The target is an archaeal nickel-type superoxide dismutase maturation protease, or possibly one domain of it.

Target sequence: MSEDSGDTCLVRINGDSMWPTLRDGDEVECDLGAYEKAPPKVGEIVLSIHPLKSSVRVVKRVTRMNEKGQAILEGDNPDPLATTDSHAFGPVSIHLILGRIVTLDEE

Starting nanobody, numbered sequentially rather than by an antibody scheme: QVQLQESGGGLVQAGGSLRLSCAASGSSFRVVIWGWYRQAPGKEREQVAGIKRRGTAFYADSVKGRFTISRDNDTVYLQMNSLKPEDTAVYYCAALAVDLDLGRRLNFYWGQGTQVTVSS

Backbone model:
């Protein structure tokens, strides 16, 4: 399958919430078309609008989907001071999830 | 850059309707989601409705069944029916767009807002 590079954006990672998977200052590709026809899957790293601060965006991993179809987003960093995630802002409606962060092996 | 201009706000009695319009202009961008947000006095700005590039629409629970977002090329609309006093707010058109000139970074672009006031 050919990659769909026409609907992507570049995301700069700020902070350490996804350490060590993504580090502060990393620039990664985001596939903005990934979820147009299907919801996110557990294990994927997503770009999302913050559910309580609508002008803020976050990059987190989907760790669970609840029975209402909302995503539980968590940072990879085990240090609780390094992240604010669904533990603090609750489940995230899939409409707020903007795209999938592309790993290096998908380039 | 994306420039957004809202129109259609105003004063209406409860139970009434308004239609907001938003004209988008600019160059070198690709919009991913057009949206309507609102901010009541003393509250945070909240998402009201959005429409994805392929046409999928979504709504806040508080407006489902009463509001309809739609798009015709570079113009986005919000049809607001059965208005309630709690719908009173400044309504902002928003675009979440990829800036094609600046490394394909994703940015929010906002209009200046249009006041909607619903009297009881």
């Amino acid at each position: 399958m050919s990659e769909d590079s026409g609907d992507t954006c570049l995301v700069r990672i700020n902070g350490d919430s996804m350490w060590p998977t993504l580090r502060d200052g990393d620039e990664v590709e985001c596939d903005l078309g990934a979820y147009e026809k299907a919801p996110p899957k557990v294990g994927e790293i997503v770009l999302s609008i913050h559910p309580l601060k609508s002008s803020v965006r976050v990059v987190k991993r989907v760790t669970r989907m609840n029975e209402k179809g909302q995503a539980i987003l968590e940072g990879d960093n085990p240090d609780p001071l390094a992240t604010t995630d669904s533990h603090a802002f609750g489940p995230v409606s899939i409409h707020l999830i903007l795209g999938r962060i592309v790993t290096l092996d998908e380039e | 850059q994306v420039q957004l201009q809202e129109s259609g706000g105003g004063l209406v009695q409860a139970g009434g309707s308004l239609r907001l319009s938003c004209a988008a202009s600019g160059s070198s961008f690709r919009v991913v989601i057009w949206g309507w947000y609102r901010q009541a006095p003393g509250k945070e700005r909240e998402q009201v409705a959005g429409i994805k590039r392929r046409g999928t629409a979504f709504y806040a629970d508080s407006v489902k069944g009463r509001f309809t977002i739609s798009r015709d090329n570079d113009t986005v609309y919000l049809q607001m029916n059965s208005l309630k006093p709690e719908d009173t707010a400044v309504y902002y058109c928003a675009a979440l767009a990829v800036d094609l000139d600046l490394g394909r970074r994703l940015n929010f672009y906002w209009g200046q807002g249009t006041q909607v006031t619903v009297s009881s």

Every structure and every effect on binding described here is computed, not measured.

## Mutant 1: R54K/L106W

The binder's Arg54, in CDR2, forms a salt bridge with target Glu36, while Leu106 in CDR3 rests against target Cys9 and Leu32. What happens with R54K/L106W?

Result: The predicted effect is negative, and the starting design remains the current lead. No reliable binding pose emerges. Lysine keeps the charge, so tryptophan's bulk is the likelier cause, though neither substitution is tested alone.

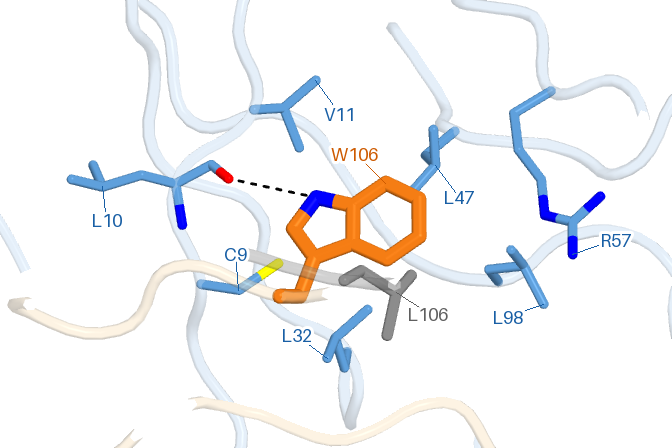
L106W, with the old side chain in gray, the new in orange, and target residues including Cys9, Leu32 and Arg57 in blue. Here and below, any dashes link polar atoms that lie close in one sampled model; only those that persist from model to model count as bonds in the text.

## Mutant 2: F58D/L96V

In CDR2, Phe58 leans on the target's His95, and in CDR3, Leu96 meets the target's Leu98. How does F58D/L96V fare?

Result: It underperforms in silico and cannot be placed with confidence. Trading a ring for a carboxylate may cost packing, but the two substitutions are not separated here.

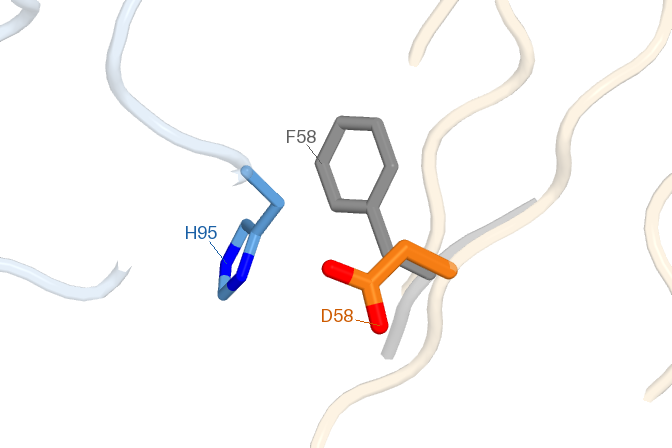
F58D beside target His95.

## Mutant 3: N107K

Asn107 in CDR3 only grazes the target's Arg57. What does a positive charge, N107K, do here?

Result: It is predicted to be harmless, but is not adopted. Lysine also just brushes that arginine, perhaps too lightly for repulsion to matter.

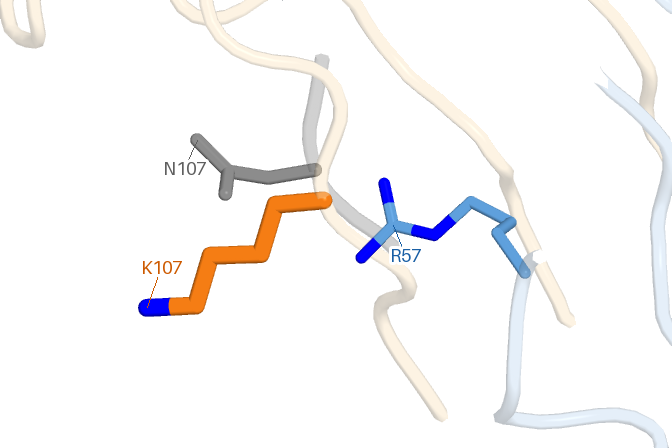
N107K near target Arg57.

## Mutant 4: R54N/D99L

R54N/D99L replaces the arginine paired with target Glu36 and a CDR3 aspartate that has no consistent partner. Do these charges matter?

Result: The predicted effect is neutral, so the current lead stays. Asn54 hydrogen-bonds to the backbone of target Glu36, and the binder's Lys52 and Arg53 gain bonds to the target backbone while its Arg30 loses one. These exchanges may offset the missing salt bridge.

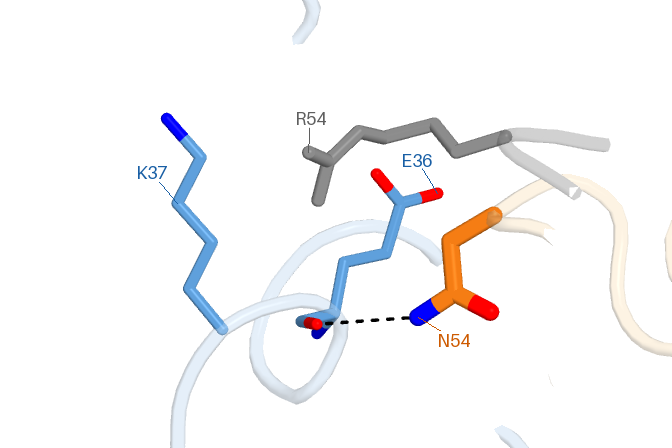
R54N with target Glu36 and Lys37.

## Mutant 5: R105T

Arg105 in CDR3 forms a salt bridge with target Glu27 but also lies near the positively charged target Arg12. How does R105T shift that balance?

Result: There is no predicted gain or loss, and arginine stays. Threonine merely skims target Leu10. Removing an attraction and a repulsion together may cancel out.

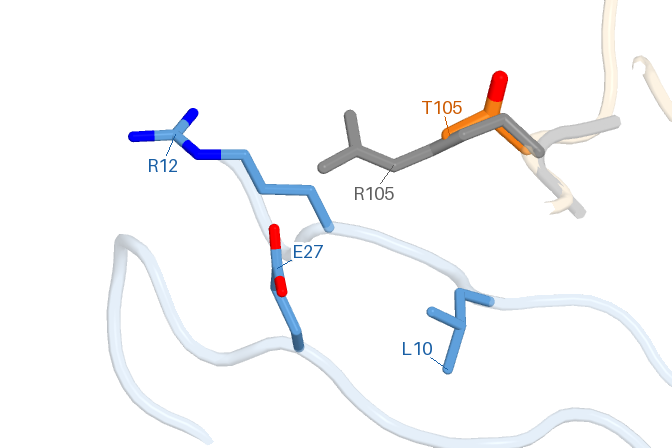
R105T with target Leu10, Arg12 and Glu27.

## Mutant 6: F58Y/N107D

The binder's Phe58 contacts target His95, and its Asn107 lies at the edge of target Arg57. What comes of adding a hydroxyl and a negative charge with F58Y/N107D?

Result: The mutant roughly ties in silico and is not kept. Tyrosine preserves the histidine contact, and Asp107 forms a salt bridge with target Arg57. The cost of stripping water from the charges may absorb any benefit.

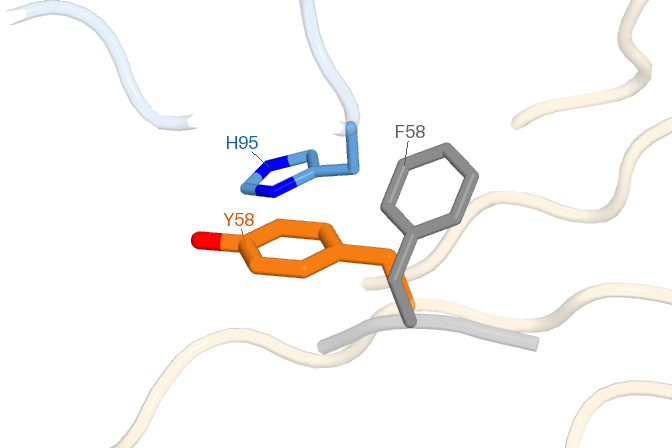
F58Y beside target His95.

## Mutant 7: R30M/F58D

Arg30 in CDR1 hydrogen-bonds to the backbone of target Gly6. What if R30M/F58D removes both that donor and the ring against target His95?

Result: This is a predicted loss, with no dependable pose. Both mutants containing F58D have now underperformed, which casts suspicion on the aspartate without isolating it.

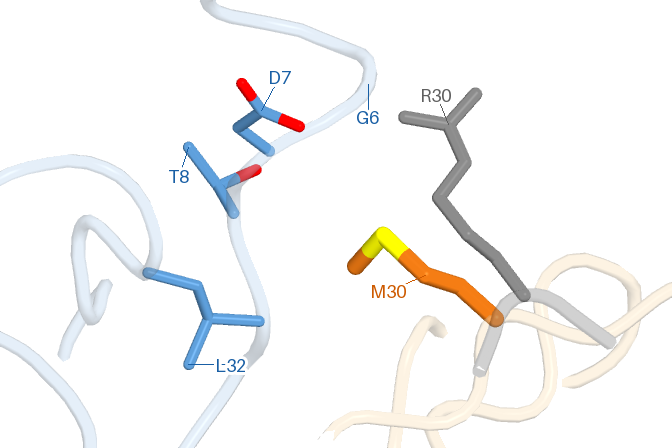
R30M with target Gly6, Asp7, Thr8 and Leu32.

## Mutant 8: I33W/R104M

Ile33 in CDR1 scarcely reaches target Leu98. Arg104 in CDR3 hydrogen-bonds to target Thr8, pairs backbones with target Leu10 and forms a salt bridge with target Glu29. How does I33W/R104M compare?

Result: The pair is predicted to be harmful, and the binder's placement becomes uncertain. Methionine cannot supply arginine's polar side-chain contacts, and tryptophan may be too large. Either could be responsible.

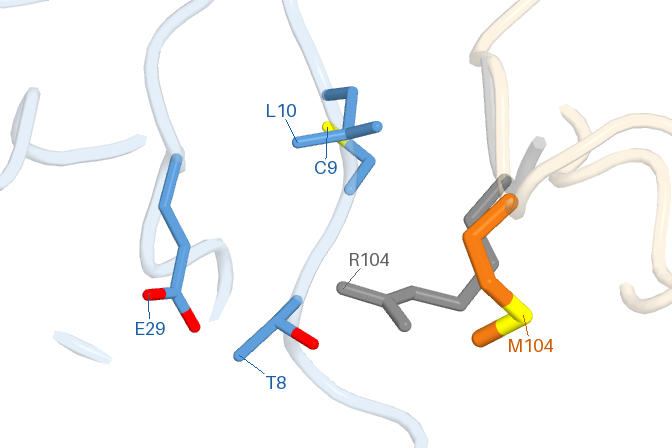
R104M with target Thr8, Cys9, Leu10 and Glu29.

## Mutant 9: F29Y/R54D

Phe29 in CDR1 makes no lasting contact, whereas the binder's Arg54 pairs with target Glu36. What follows when F29Y/R54D reverses that arginine's charge?

Result: Predicted binding is about the same, and the current lead stands. Asp54 hardly meets the glutamate, while the binder's Lys52 gains a bond to the backbone of target His95. The salt bridge again looks dispensable.

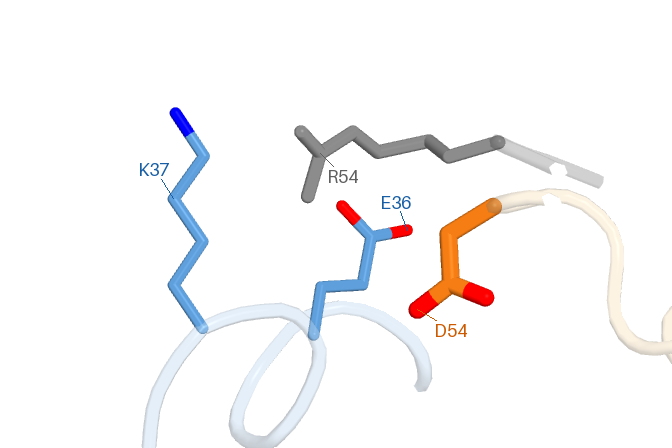
R54D with target Glu36 and Lys37.

## Mutant 10: F58L/R105K

F58L/R105K keeps a hydrophobic residue where Phe58 meets target His95, and a positive one where Arg105 meets target Glu27. Are the replacements equivalent?

Result: The predicted effect is negative, with no trustworthy pose to inspect. Since binder position 105 tolerates threonine, losing the aromatic ring is the more plausible cause.

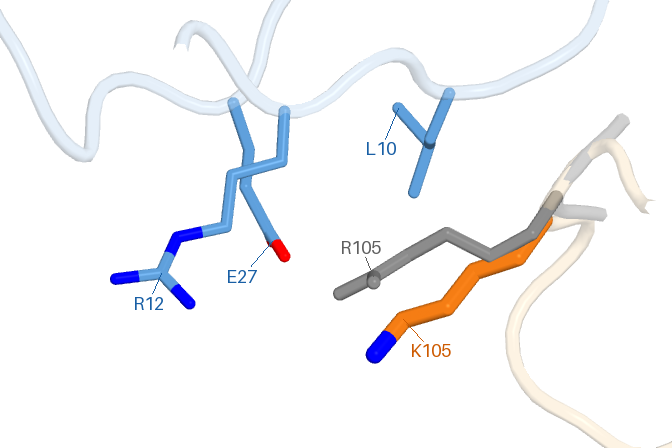
R105K with target Leu10, Arg12 and Glu27.

## Mutant 11: V98S/F108Y

In CDR3, Val98 sits against target Cys9, and Phe108 against target Ile49 and Ser55. What does V98S/F108Y do by placing a hydroxyl at each site?

Result: The mutant underperforms in silico, and its binding mode is unresolved. Burying a hydroxyl without a hydrogen-bond partner is costly, which could apply at either position.

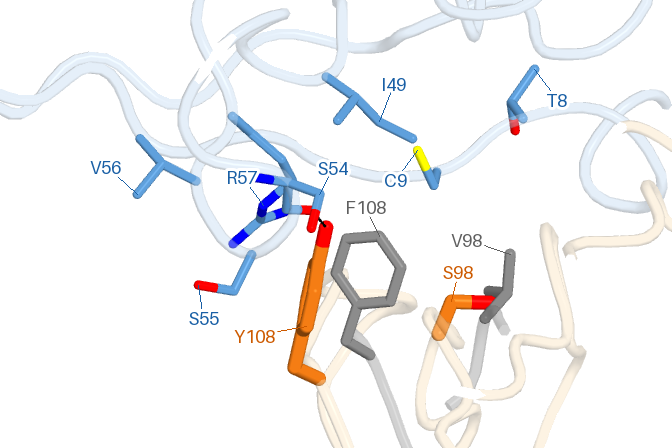
V98S and F108Y with target residues including Cys9, Ile49 and Ser55.

## Mutant 12: R104F/L106R

The binder's Arg104 makes polar contacts with target Thr8 and Glu29, while its Leu106 nestles against target Cys9 and Leu32. What if R104F/L106R exchanges their charged and nonpolar characters?

Result: A predicted loss follows, without a convincing pose. Arginine probably suits the nonpolar patch poorly, and phenylalanine cannot form a salt bridge, but their separate effects are unknown.

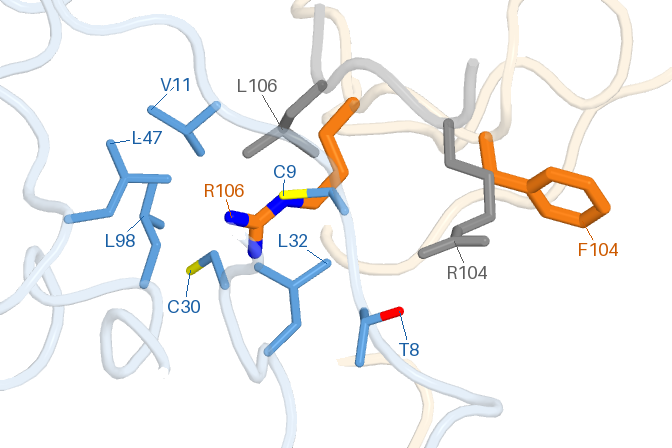
R104F and L106R, overlaid on the earlier design's pose, with target residues including Thr8, Cys9 and Leu32.

## Mutant 13: S28G/L96V

Ser28 in CDR1 has no regular partner, and the binder's Leu96 touches target Leu98. What is the effect of trimming both with S28G/L96V?

Result: This mutant outperforms in silico and becomes the current lead. Neither new residue holds a contact, but the binder's Val32 now meets target Leu32, and its Phe108 reaches target Arg57. The loops may settle differently, though neither substitution can be credited alone. The presence of L96V here also points further toward F58D as the problem in mutant 2.

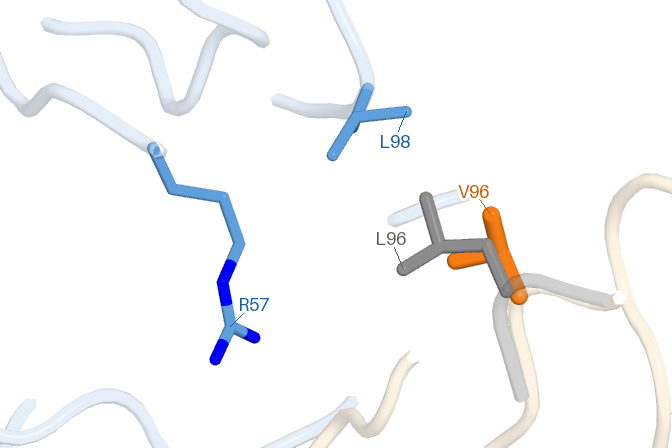
L96V with target Arg57 and Leu98.

## Mutant 14: I33Y/V98L

The binder's Ile33 makes only glancing contact with target Leu98, and its Val98 lies against target Cys9. What is the effect of enlarging both with I33Y/V98L?

Result: The pair is predicted to be helpful and is carried forward. Tyr33 contacts target Ile49, His95 and Leu98 and hydrogen-bonds to the histidine, while the new leucine keeps the cysteine contact. The binder's Lys52 gains bonds to the target backbone, although some contacts disappear, including the salt bridge from Arg104 to target Glu29. Fuller packing by tyrosine is a plausible explanation, but leucine may contribute too.

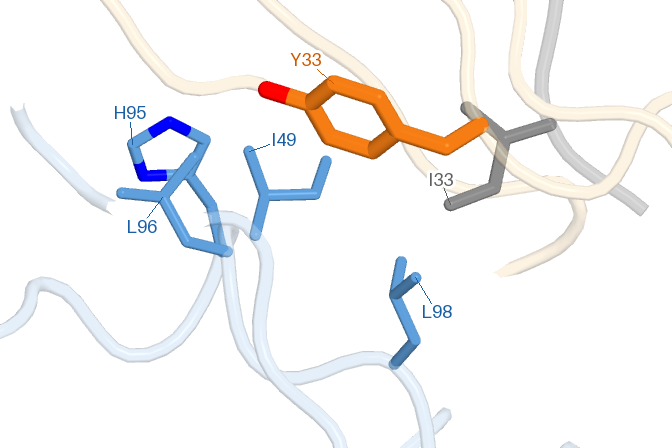
I33Y with target Ile49, His95, Leu96 and Leu98.

## Mutant 15: T56G

Thr56 in CDR2 does not consistently touch the target. Does removing its side chain with T56G make a difference?

Result: The predicted effect is positive, and T56G joins the current lead. Gly56 only brushes target His95, but the binder's Phe58 now lies against target Ser93 and Leu96, while its Tyr33 lets go of the histidine. Glycine's small size and flexibility may let CDR2 fit the target's short helix better.

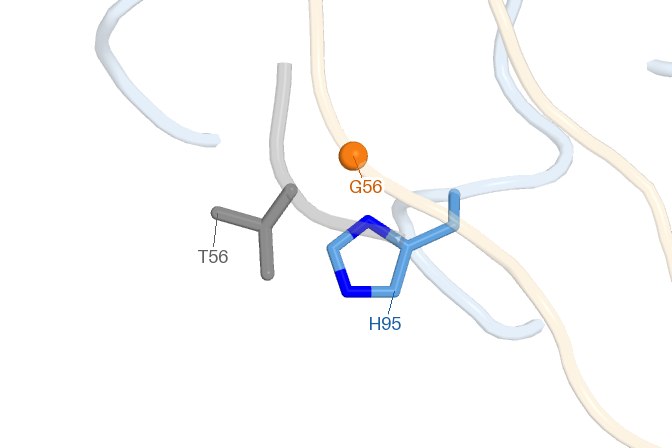
T56G near target His95.

## Mutant 16: F58Y/N107S

The binder's Phe58 now rests on target Ser93 and Leu96, and its Asn107 still grazes target Arg57. How does F58Y/N107S fare in this setting?

Result: It is predicted to be harmful and is set aside. Tyr58 sits against target His95 instead, and the binder's Tyr33 regains its bond to that histidine. Meanwhile, the binder's Phe108 loses target Arg57 and its Trp110 loses a hydrogen bond to target Ser55. The added hydroxyl may not fit the ring's new site, though N107S could share the blame.

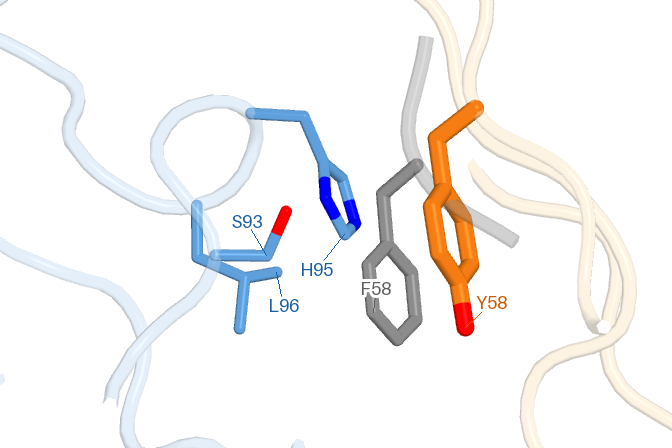
F58Y with target Ser93, His95 and Leu96.

## Mutant 17: F58Y/D101G

Asp101 in CDR3 has no stable target contact. What happens when F58Y/D101G changes it together with the ring facing target Ser93 and Leu96?

Result: The predicted loss is large, and the current lead stays. Tyr58 again moves to target His95, and the binder's Phe108 again loses target Arg57. The contacts do not explain the larger drop, although glycine might loosen CDR3.

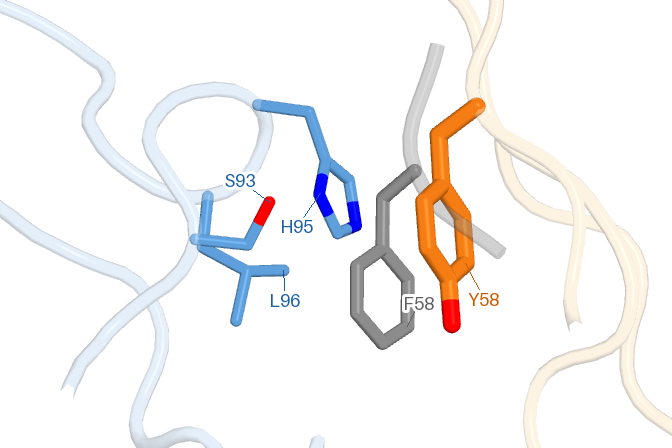
F58Y in this mutant, with target Ser93, His95 and Leu96.

## The final design

The best design carries S28G/I33Y/T56G/L96V/V98L. It far outperforms the starting nanobody in silico, though confidence in its predicted interface is only moderate.

Final sequence: QVQLQESGGGLVQAGGSLRLSCAASGSGFRVVYWGWYRQAPGKEREQVAGIKRRGGAFYADSVKGRFTISRDNDTVYLQMNSLKPEDTAVYYCAAVALDLDLGRRLNFYWGQGTQVTVSS

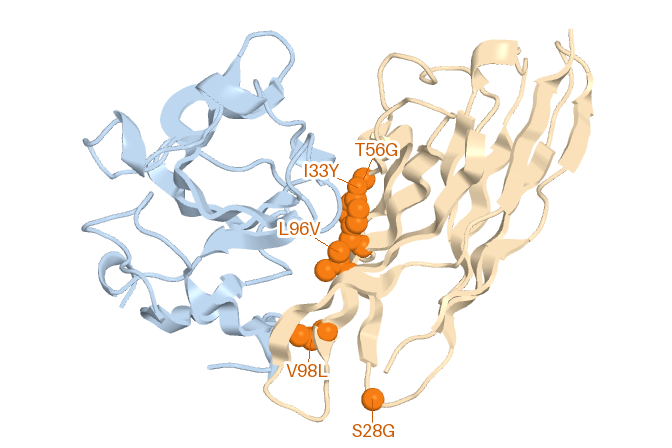
The final complex, with the target in pale blue, the binder in pale orange and side chains that differ from the start as orange spheres.

## What this target wants

The predictions favor nonpolar CDR3 side chains against the target's strands: leucines at binder positions 98 and 106 around target Cys9, and Phe108 against target Ile49, Ser55 and Arg57. Backbone hydrogen bonds link the binder's Arg104 to target Leu10 and its Leu106 to target Arg57, while framework Tyr37 and Trp110 cover target Ser54.

Around the target's short helix, the favored combination is Tyr33 against target Ile49 and Leu98, Lys52 against target His95, and Phe58 against target Ser93 and Leu96. Nearby, glycine at binder position 56 is the only substitution with a predicted gain on its own.

Charge appears to matter less at binder positions 54, 105 and 107, where salt bridges come and go with little predicted effect. The predictions disfavor aspartate or leucine at binder position 58, and even tyrosine once the ring has shifted. They also disfavor very bulky or charged residues at 106, nonpolar ones at 104, added hydroxyls at 98 and 108, and possibly tryptophan at 33 and glycine at 101. All of these cautions come from paired substitutions, so each remains an inference.